# Designing a Minibinder for a Hydrogenase Maturation Protease

The target is a hydrogenase maturation protease from Rhodospirillaceae.

Target sequence: MRREEASPLLVIGVGNAWRHDDGAGPAVAERLAERVATLILPGEGTELLEAWREADRVIVVDAMQSGAPVGTVRRFDALEAPLPARSFPHLSHSFGLPEAVEMARLLGGLPRELTVFGIEAGDLSFGRGLGPDVADAVGRLAGEIMER

Starting binder: MSEAARNITVRPYPPRYPVPPSIRPIEFISLSGLSPRVEIDKDSPDAVDELIRAIREFRAAVEAAER

Structure prediction before any mutation:
Amino acid sequence: MRREEASPLLVIGVGNAWRHDDGAGPAVAERLAERVATLILPGEGTELLEAWREADRVIVVDAMQSGAPVGTVRRFDALEAPLPARSFPHLSHSFGLPEAVEMARLLGGLPRELTVFGIEAGDLSFGRGLGPDVADAVGRLAGEIMER
Amino acid sequence: MSEAARNITVRPYPPRYPVPPSIRPIEFISLSGLSPRVEIDKDSPDAVDELIRAIREFRAAVEAAER
């Protein structure tokens, strides 16, 4: 059997549920909240730096805009390479997830494991609710994370 | 709102003169839109806290200037 006993896994859902598919990360975190430690953040980078500096294993789930089909899920090992920053839209128009990862890489404070899942968004206009392809991706990804 | 994250540039500074191998060059992080440039010693145990403080102070200054 693989694991380190009780390695603290933290799942951070990044996004704004009032911008349709930008709620994808928060939705994943909400599905996992009774099983693992979770946190929902708007995606502001100084909050991310604070959130993961004491964590050992971190998964971040965020919406992407990369031109892929809506609902596509991509996995990035953030320890291995920079995130494609242009594919992760900034919610606060500021220092966001890709920048926080690179600053933590440079300055220290990256967790021992940092995985980023991006869910391709279709609709980022103001309003609540996930499109069907994004909602389906949220369910599949939450299930995958729960099996870890 | 903050503009710091869009304009953060991380640059190592080469030493201006030969240094012994035991001395590490200080790397600087330049935050676009700050005046003067914010310099952070990447090897400091406080480097992340200094970055967080610099970004938040910049945002506060921008917010104050807008209203």

Everything below is prediction: the structures and the outcomes alike are computed by a model, and none has been measured.

## 1. R6N + I52F + R59F

Problem: What happens when the binder swaps a loop arginine for asparagine (R6N) and puts phenylalanine at two helix positions (I52F, R59F)?

Solution: This variant is predicted to bind more weakly, so the starting design remains the best design so far. There, I52 packs against the target's T46 and L49, R59 forms a salt bridge with the target's E44, and R6 only grazes the 93–95 loop. The variant has no reliably predicted docking, so its new contacts can't be read. Losing the positive charge facing E44 may contribute, but the three swaps can't be separated.

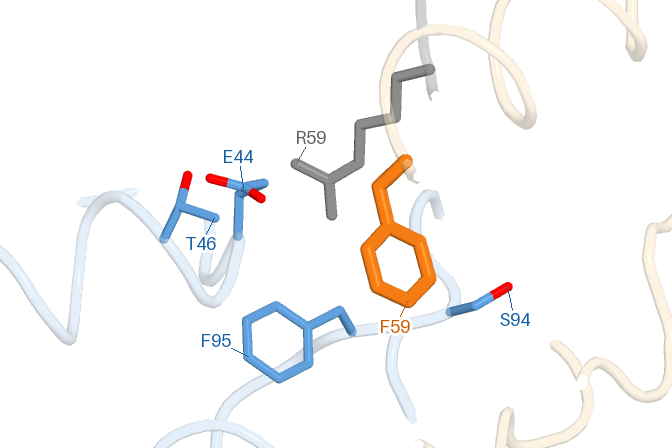
Close-up of R59F near target residues E44, T46, S94 and F95 (old side chain gray, new one orange, target blue). In every panel, a dashed line is a polar contact in that particular model; the text goes by what most predictions agree on, which may be fewer bonds.

## 2. L51I + I55M

Problem: Can two greasy helix residues be exchanged for other greasy ones, L51I and I55M?

Solution: The predicted effect is negative. In the best design so far, L51 packs on the target's M103 and L107, while I55 packs on T46 and F95. Both swaps stay hydrophobic, yet the model no longer places the binder with confidence. Side-chain shape probably matters here as well as greasiness, though which swap costs more is unknown.

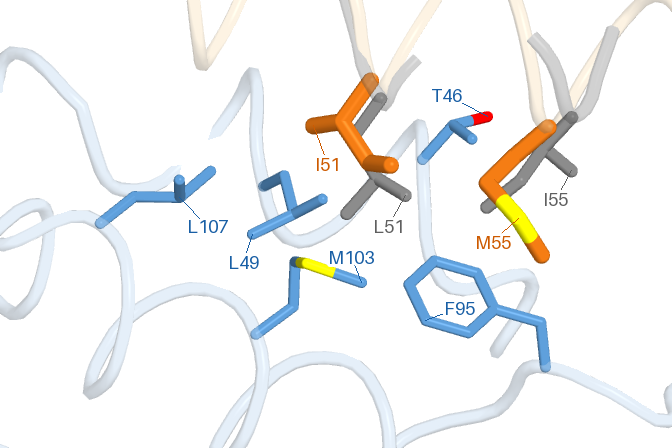
Close-up of L51I and I55M, with target residues T46, L49, F95, M103 and L107.

## 3. K42F + I52S + R56H

Problem: What if a loop lysine becomes aromatic (K42F) while the helix takes a small polar residue (I52S) and a histidine (R56H)?

Solution: Predicted affinity falls. Before the swaps, K42 packs on the target's L106, I52 on T46 and L49, and R56 hydrogen-bonds to T46 and forms a salt bridge with E50. None of these contacts can be traced in the variant, whose placement is uncertain. Serine offers much less hydrophobic surface than isoleucine, a likely handicap, but the blame can't be divided.

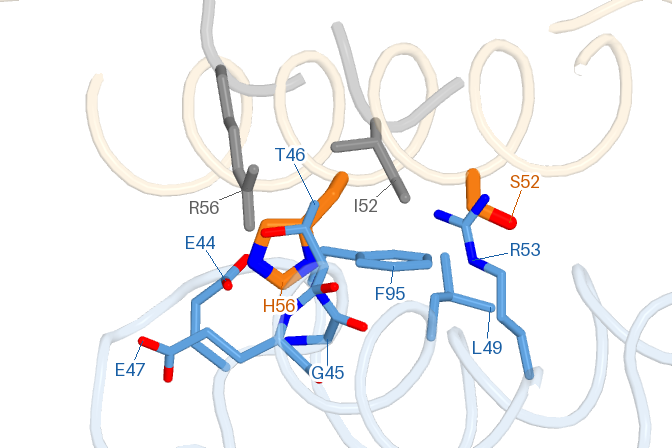
Close-up of I52S and R56H, the variant laid onto the earlier design's pose, with target residues E44, G45, T46, E47, L49, R53 and F95.

## 4. R6S + V10A + K42D

Problem: Do smaller side chains at a loop and a strand position (R6S, V10A), plus a reversed charge in another loop (K42D), help or hurt?

Solution: They bring a large predicted gain, and all three swaps are carried forward. The binder shifts on the target. A10 now packs on F95 instead of M103 and L106, and D42 on L107 instead of L106. S6 has no steady contact. Elsewhere, I8 gains a backbone-to-backbone hydrogen bond with F95, T9 a hydrogen bond to the backbone of S94, and P12 packing on M103, while A47 loses L107. The new pose may be what helps; no single swap can claim the credit.

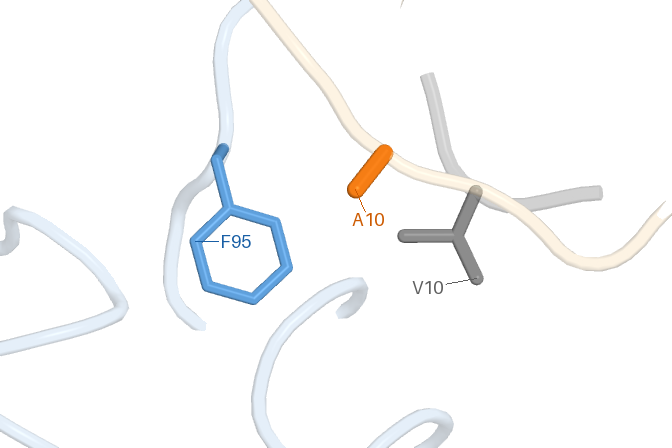
Close-up of V10A, the old binder laid onto the new pose, with target residue F95.

## 5. R24M

Problem: Can the strand residue R24 give up its charge for a long, greasy methionine?

Solution: R24M underperforms in silico, and the best design so far stands. Arginine and methionine both pack on the target's L106 and L107, so the direct contacts look alike. The one listed loss is nearby, where the binder's I40 no longer packs on L107. That may account for part of the drop, but the contacts don't fully explain it.

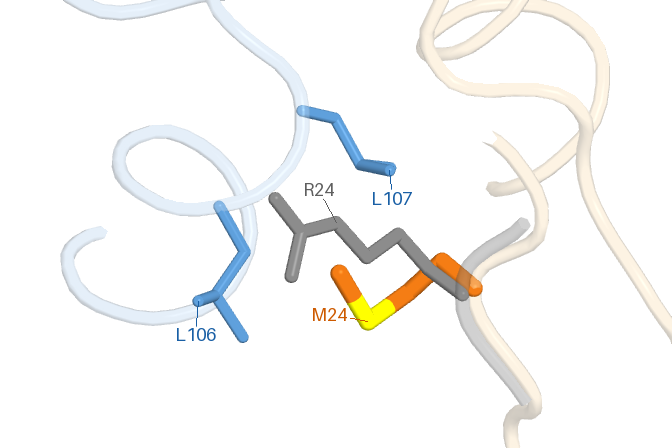
Close-up of R24M, with target residues L106 and L107.

## 6. R56F

Problem: What does the helix position R56 do when it becomes phenylalanine, with nothing else changed?

Solution: The predicted loss is large. R56 hydrogen-bonds to the target's T46 and pairs its positive charge with E50. Phenylalanine can do neither with its side chain, and the model finds no dependable placement for the variant. Since this swap stands alone, the loss belongs to it, and the missing charge is the likeliest reason.

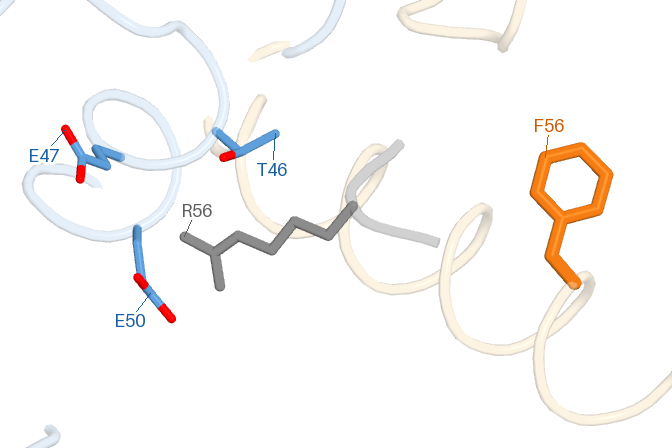
Close-up of R56F, the variant laid onto the earlier design's pose, with target residues T46, E47 and E50.

## 7. T9V + R11V

Problem: Would the first strand do better with two valines, T9V and R11V?

Solution: No, this variant is predicted to bind more weakly. T9 has packed on the target's S94, hydrogen-bonded to that residue's backbone, and shared a backbone-to-backbone hydrogen bond with H93. V9 merely brushes S94. Position 11 has only a slight contact with M103 either way. Valine's side chain can't hydrogen-bond, which probably hurts at position 9, though R11V came along too.

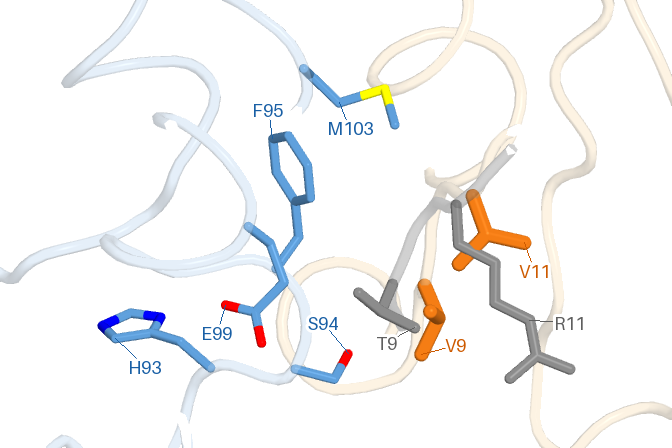
Close-up of T9V and R11V, with target residues H93, S94, F95, E99 and M103.

## 8. L51W + R56T

Problem: Can the helix take a much larger residue at one position and a shorter one at another, L51W and R56T?

Solution: Predicted affinity falls sharply. L51 packs on the target's M103 and L107, and R56 bonds to T46 and E50. With both replaced, the model can't settle on how the binder sits. Threonine has no charge to offer E50, and tryptophan may be too bulky beside M103, but the pair can't be untangled.

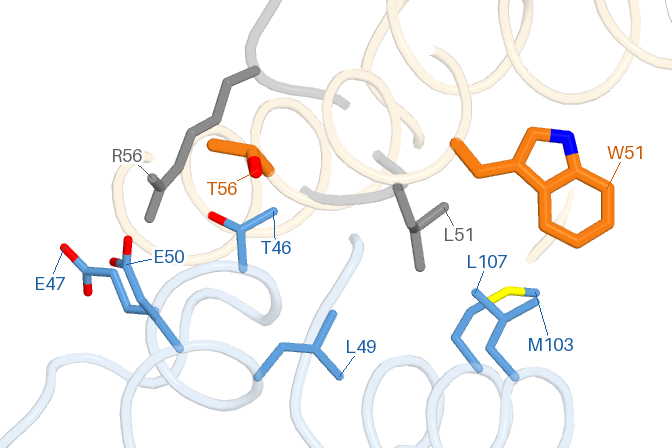
Close-up of L51W and R56T, the variant laid onto the earlier design's pose, with target residues T46, E47, L49, E50, M103 and L107.

## 9. E3Q + P12V + L31Q

Problem: How does the binder respond to E3Q and L31Q in its loops, together with P12V in the first strand?

Solution: Badly, with a large predicted loss. P12 packs on the target's M103 and L106, L31 packs on H93, and E3 has no steady contact to lose. The variant's docking is too uncertain to compare contacts. Trading greasy L31 for polar glutamine may weaken its packing, but P12V could matter just as much.

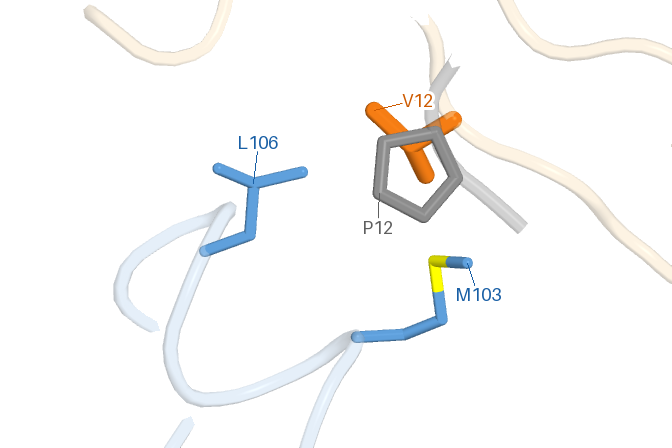
Close-up of P12V, with target residues M103 and L106.

## 10. D42A

Problem: Does the loop aspartate at position 42 earn its place, or would a plain alanine do better?

Solution: D42A outperforms the best design so far in silico and replaces it. Both residues pack on the target's L107, but alanine does so without a charge, which probably suits a greasy neighbor better. I26 also gains packing on L106, while T9 loses its hydrogen bond to the backbone of S94. The swap was made alone, so the gain is its own.

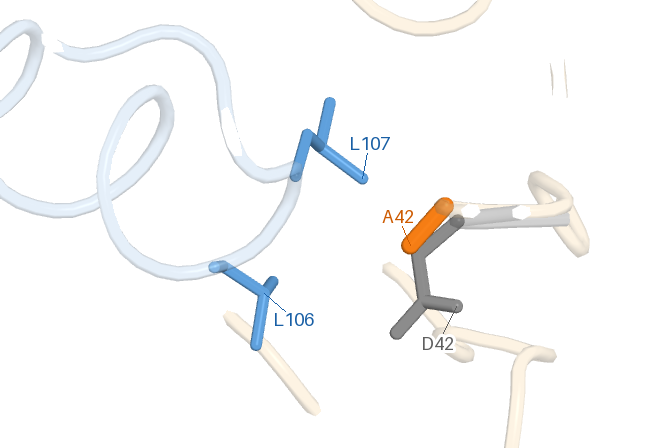
Close-up of D42A, with target residues L106 and L107.

## 11. I8L + A10H + R24Q

Problem: What follows from a subtle loop swap, I8L, combined with two polar strand residues, A10H and R24Q?

Solution: A large predicted loss follows. I8 gives up its backbone-to-backbone hydrogen bond with the target's F95. H10 leaves F95 for E99 and M103. Q24 still packs on L106 and L107 but lacks arginine's hydrogen bond to the backbone of L106. Any of these changes might contribute, and the variant doesn't say which dominates.

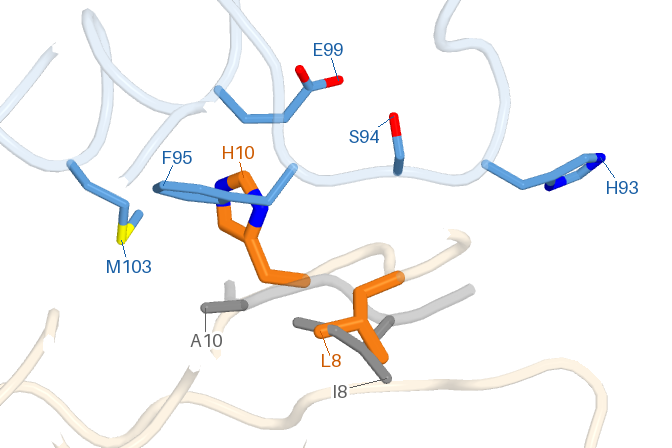
Close-up of A10H and I8L, with target residues H93, S94, F95, E99 and M103.

## 12. A5S + A10I + P20D

Problem: Is there room for a larger greasy residue in the first strand, A10I, alongside the loop swaps A5S and P20D?

Solution: The variant falls far behind in silico. Yet I10 keeps F95 and adds M103, and A47 gains packing on L107. Position 5 has only a faint contact before and after, and position 20 has none that is steady. I8 does lose its backbone bond with F95, but the contacts don't account for so large a drop.

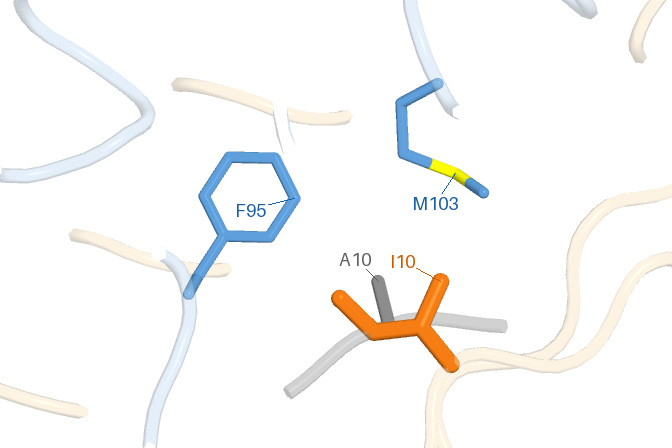
Close-up of A10I, with target residues F95 and M103.

## 13. D49W

Problem: Can a bulky aromatic replace the helix's aspartate, D49W?

Solution: The predicted effect is strongly negative. D49 forms a salt bridge with the target's R53, and tryptophan has no negative charge to replace it. The model also loses confidence in where the binder docks. With only one swap made, the loss traces to this position, and the broken charge pair is the probable cause.

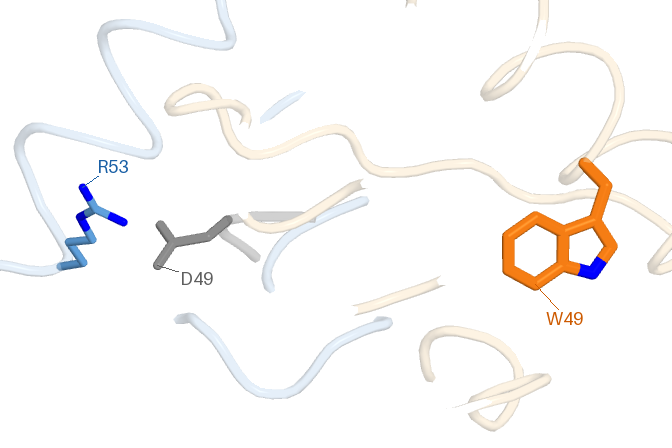
Close-up of D49W, the variant laid onto the earlier design's pose, with target residue R53.

## 14. A10V + F28L

Problem: What if position 10 goes back to valine (A10V) while another strand residue is trimmed (F28L)?

Solution: This variant is predicted to bind more tightly, and both swaps are carried forward. V10 packs on the target's M103 as well as F95, while position 28 has no steady contact before or after. N7 gains a hydrogen bond to S94 and D49 adds packing on R53, though I8 loses its backbone bond with F95. The wider greasy contact may help, but I10 made it too in a losing variant, so it can't be the whole story.

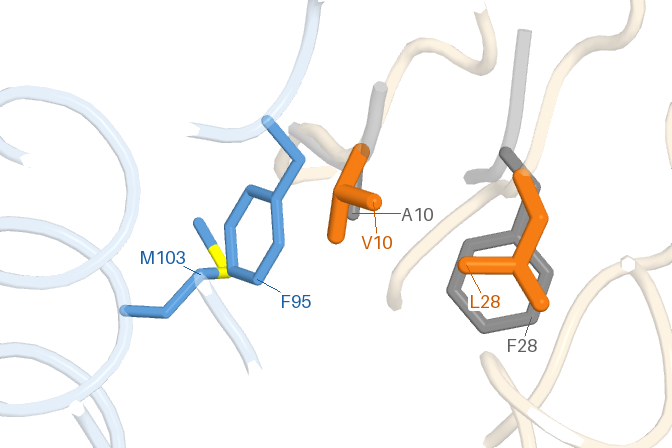
Close-up of A10V and F28L, with target residues F95 and M103.

## 15. S6R + P25T + L34R

Problem: Does arginine belong back at loop position 6 (S6R), with P25T and L34R added at positions away from the target?

Solution: The prediction is essentially level, so the swaps are not kept. S6 hydrogen-bonds to the backbone of S92. R6 instead packs on S92 and H93 and makes a backbone-to-backbone hydrogen bond with S94. I26 gains M103, but N7 loses its bond to S94. These gains and losses may roughly cancel.

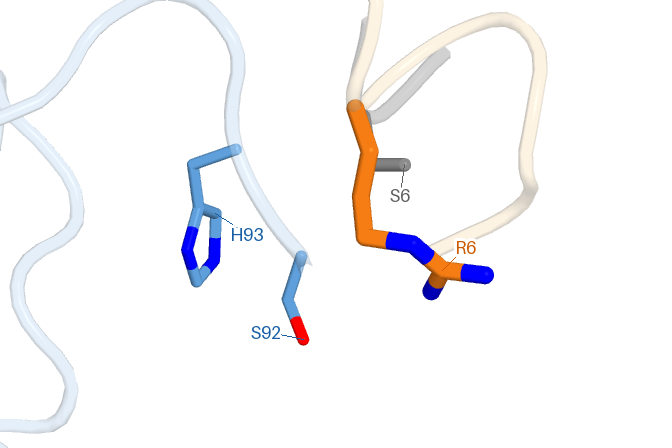
Close-up of S6R, with target residues S92 and H93.

## 16. I8F + V48L + R56M

Problem: Can three larger or greasier side chains, I8F, V48L and R56M, improve the fit?

Solution: Predicted affinity drops a long way. F8 does pack more firmly on the target's F95, and L48 trades L49 for R53 and G109. M56, however, only skims T46, losing both the hydrogen bond there and the salt bridge with E50. That lost charge pair is a likely contributor, although the other swaps may share the blame.

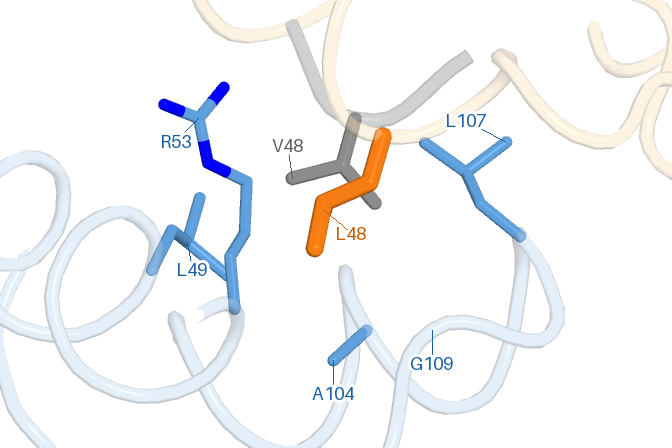
Close-up of V48L, with target residues L49, R53, A104, L107 and G109.

## 17. T9P

Problem: How does the first strand take a proline in place of T9?

Solution: Poorly: T9P alone brings a large predicted loss. On paper it gains contacts, since P9 packs on S94, the backbone of I8 hydrogen-bonds to S94, and I26 reaches M103. Only P12's packing on L106 goes missing. The contacts don't explain the result; proline's rigid backbone may simply suit this strand badly.

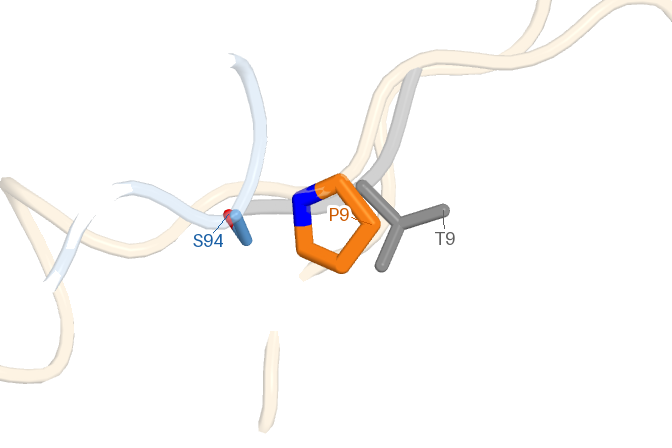
Close-up of T9P, with target residue S94.

## 18. L51Q

Problem: What if L51, in the middle of the helix, turns polar as L51Q?

Solution: The variant is predicted to bind far more weakly. L51 packs on the target's M103 and L107, both hydrophobic, and glutamine is a poor match for them. No trustworthy docking emerges. As the only swap, L51Q shows how much the prediction depends on this leucine.

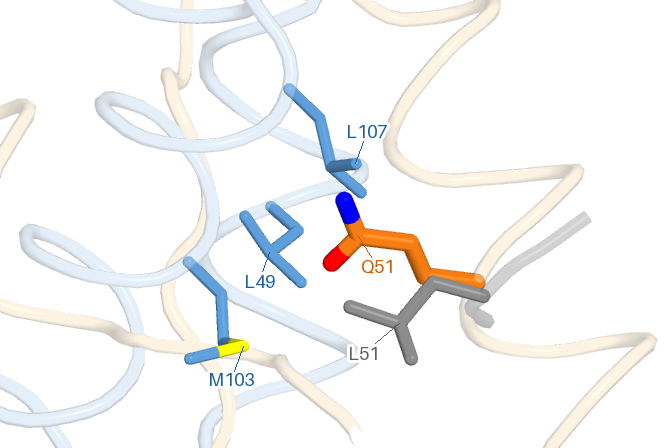
Close-up of L51Q, the variant laid onto the earlier design's pose, with target residues L49, M103 and L107.

## The overall best

The overall best is the variant from trial 14, predicted to be far better than the starting design. It differs from the start by R6S, F28L and K42A; position 10 is valine again.

Final binder: MSEAASNITVRPYPPRYPVPPSIRPIELISLSGLSPRVEIDADSPDAVDELIRAIREFRAAVEAAER

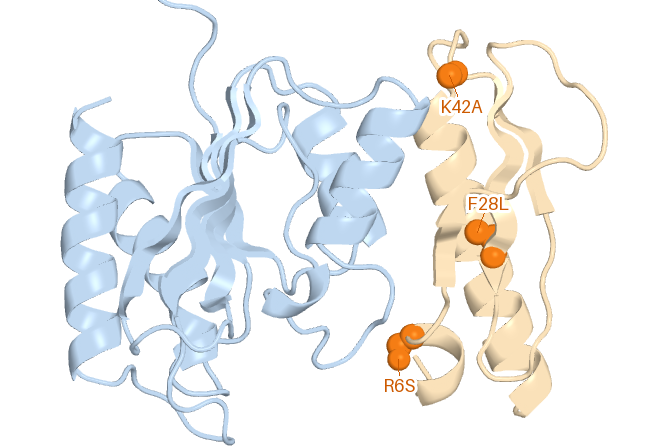
The whole final complex, target pale blue and binder pale orange, with the side chains that differ from the start as orange spheres.

## What this target wants from a binder

The predictions favor a helix that is greasy in the middle and charged around it. L51 should stay leucine against M103 and L107: glutamine alone is costly, and the variants with isoleucine or tryptophan also lose. I52 and I55 fill the neighboring greasy contacts around T46, L49 and F95, though their swaps were only tried in company.

Charges should match. D49 faces R53 and R56 faces E50, and replacing either with an aromatic alone brings a large predicted loss. R59 pairs with E44 in the same way, on weaker evidence. On the strands, R24 is best kept, since methionine alone is worse.

Near L107, position 42 favors small, uncharged alanine over aspartate. Position 10 accepts alanine or valine, while histidine and isoleucine appear only in losing variants. Position 9 favors threonine and should avoid proline. Position 6 looks forgiving, with serine and arginine about level in mixed variants.

Above all, avoid removing a charge that has a partner, or putting a polar side chain where L51 sits. New contacts alone don't guarantee a better prediction.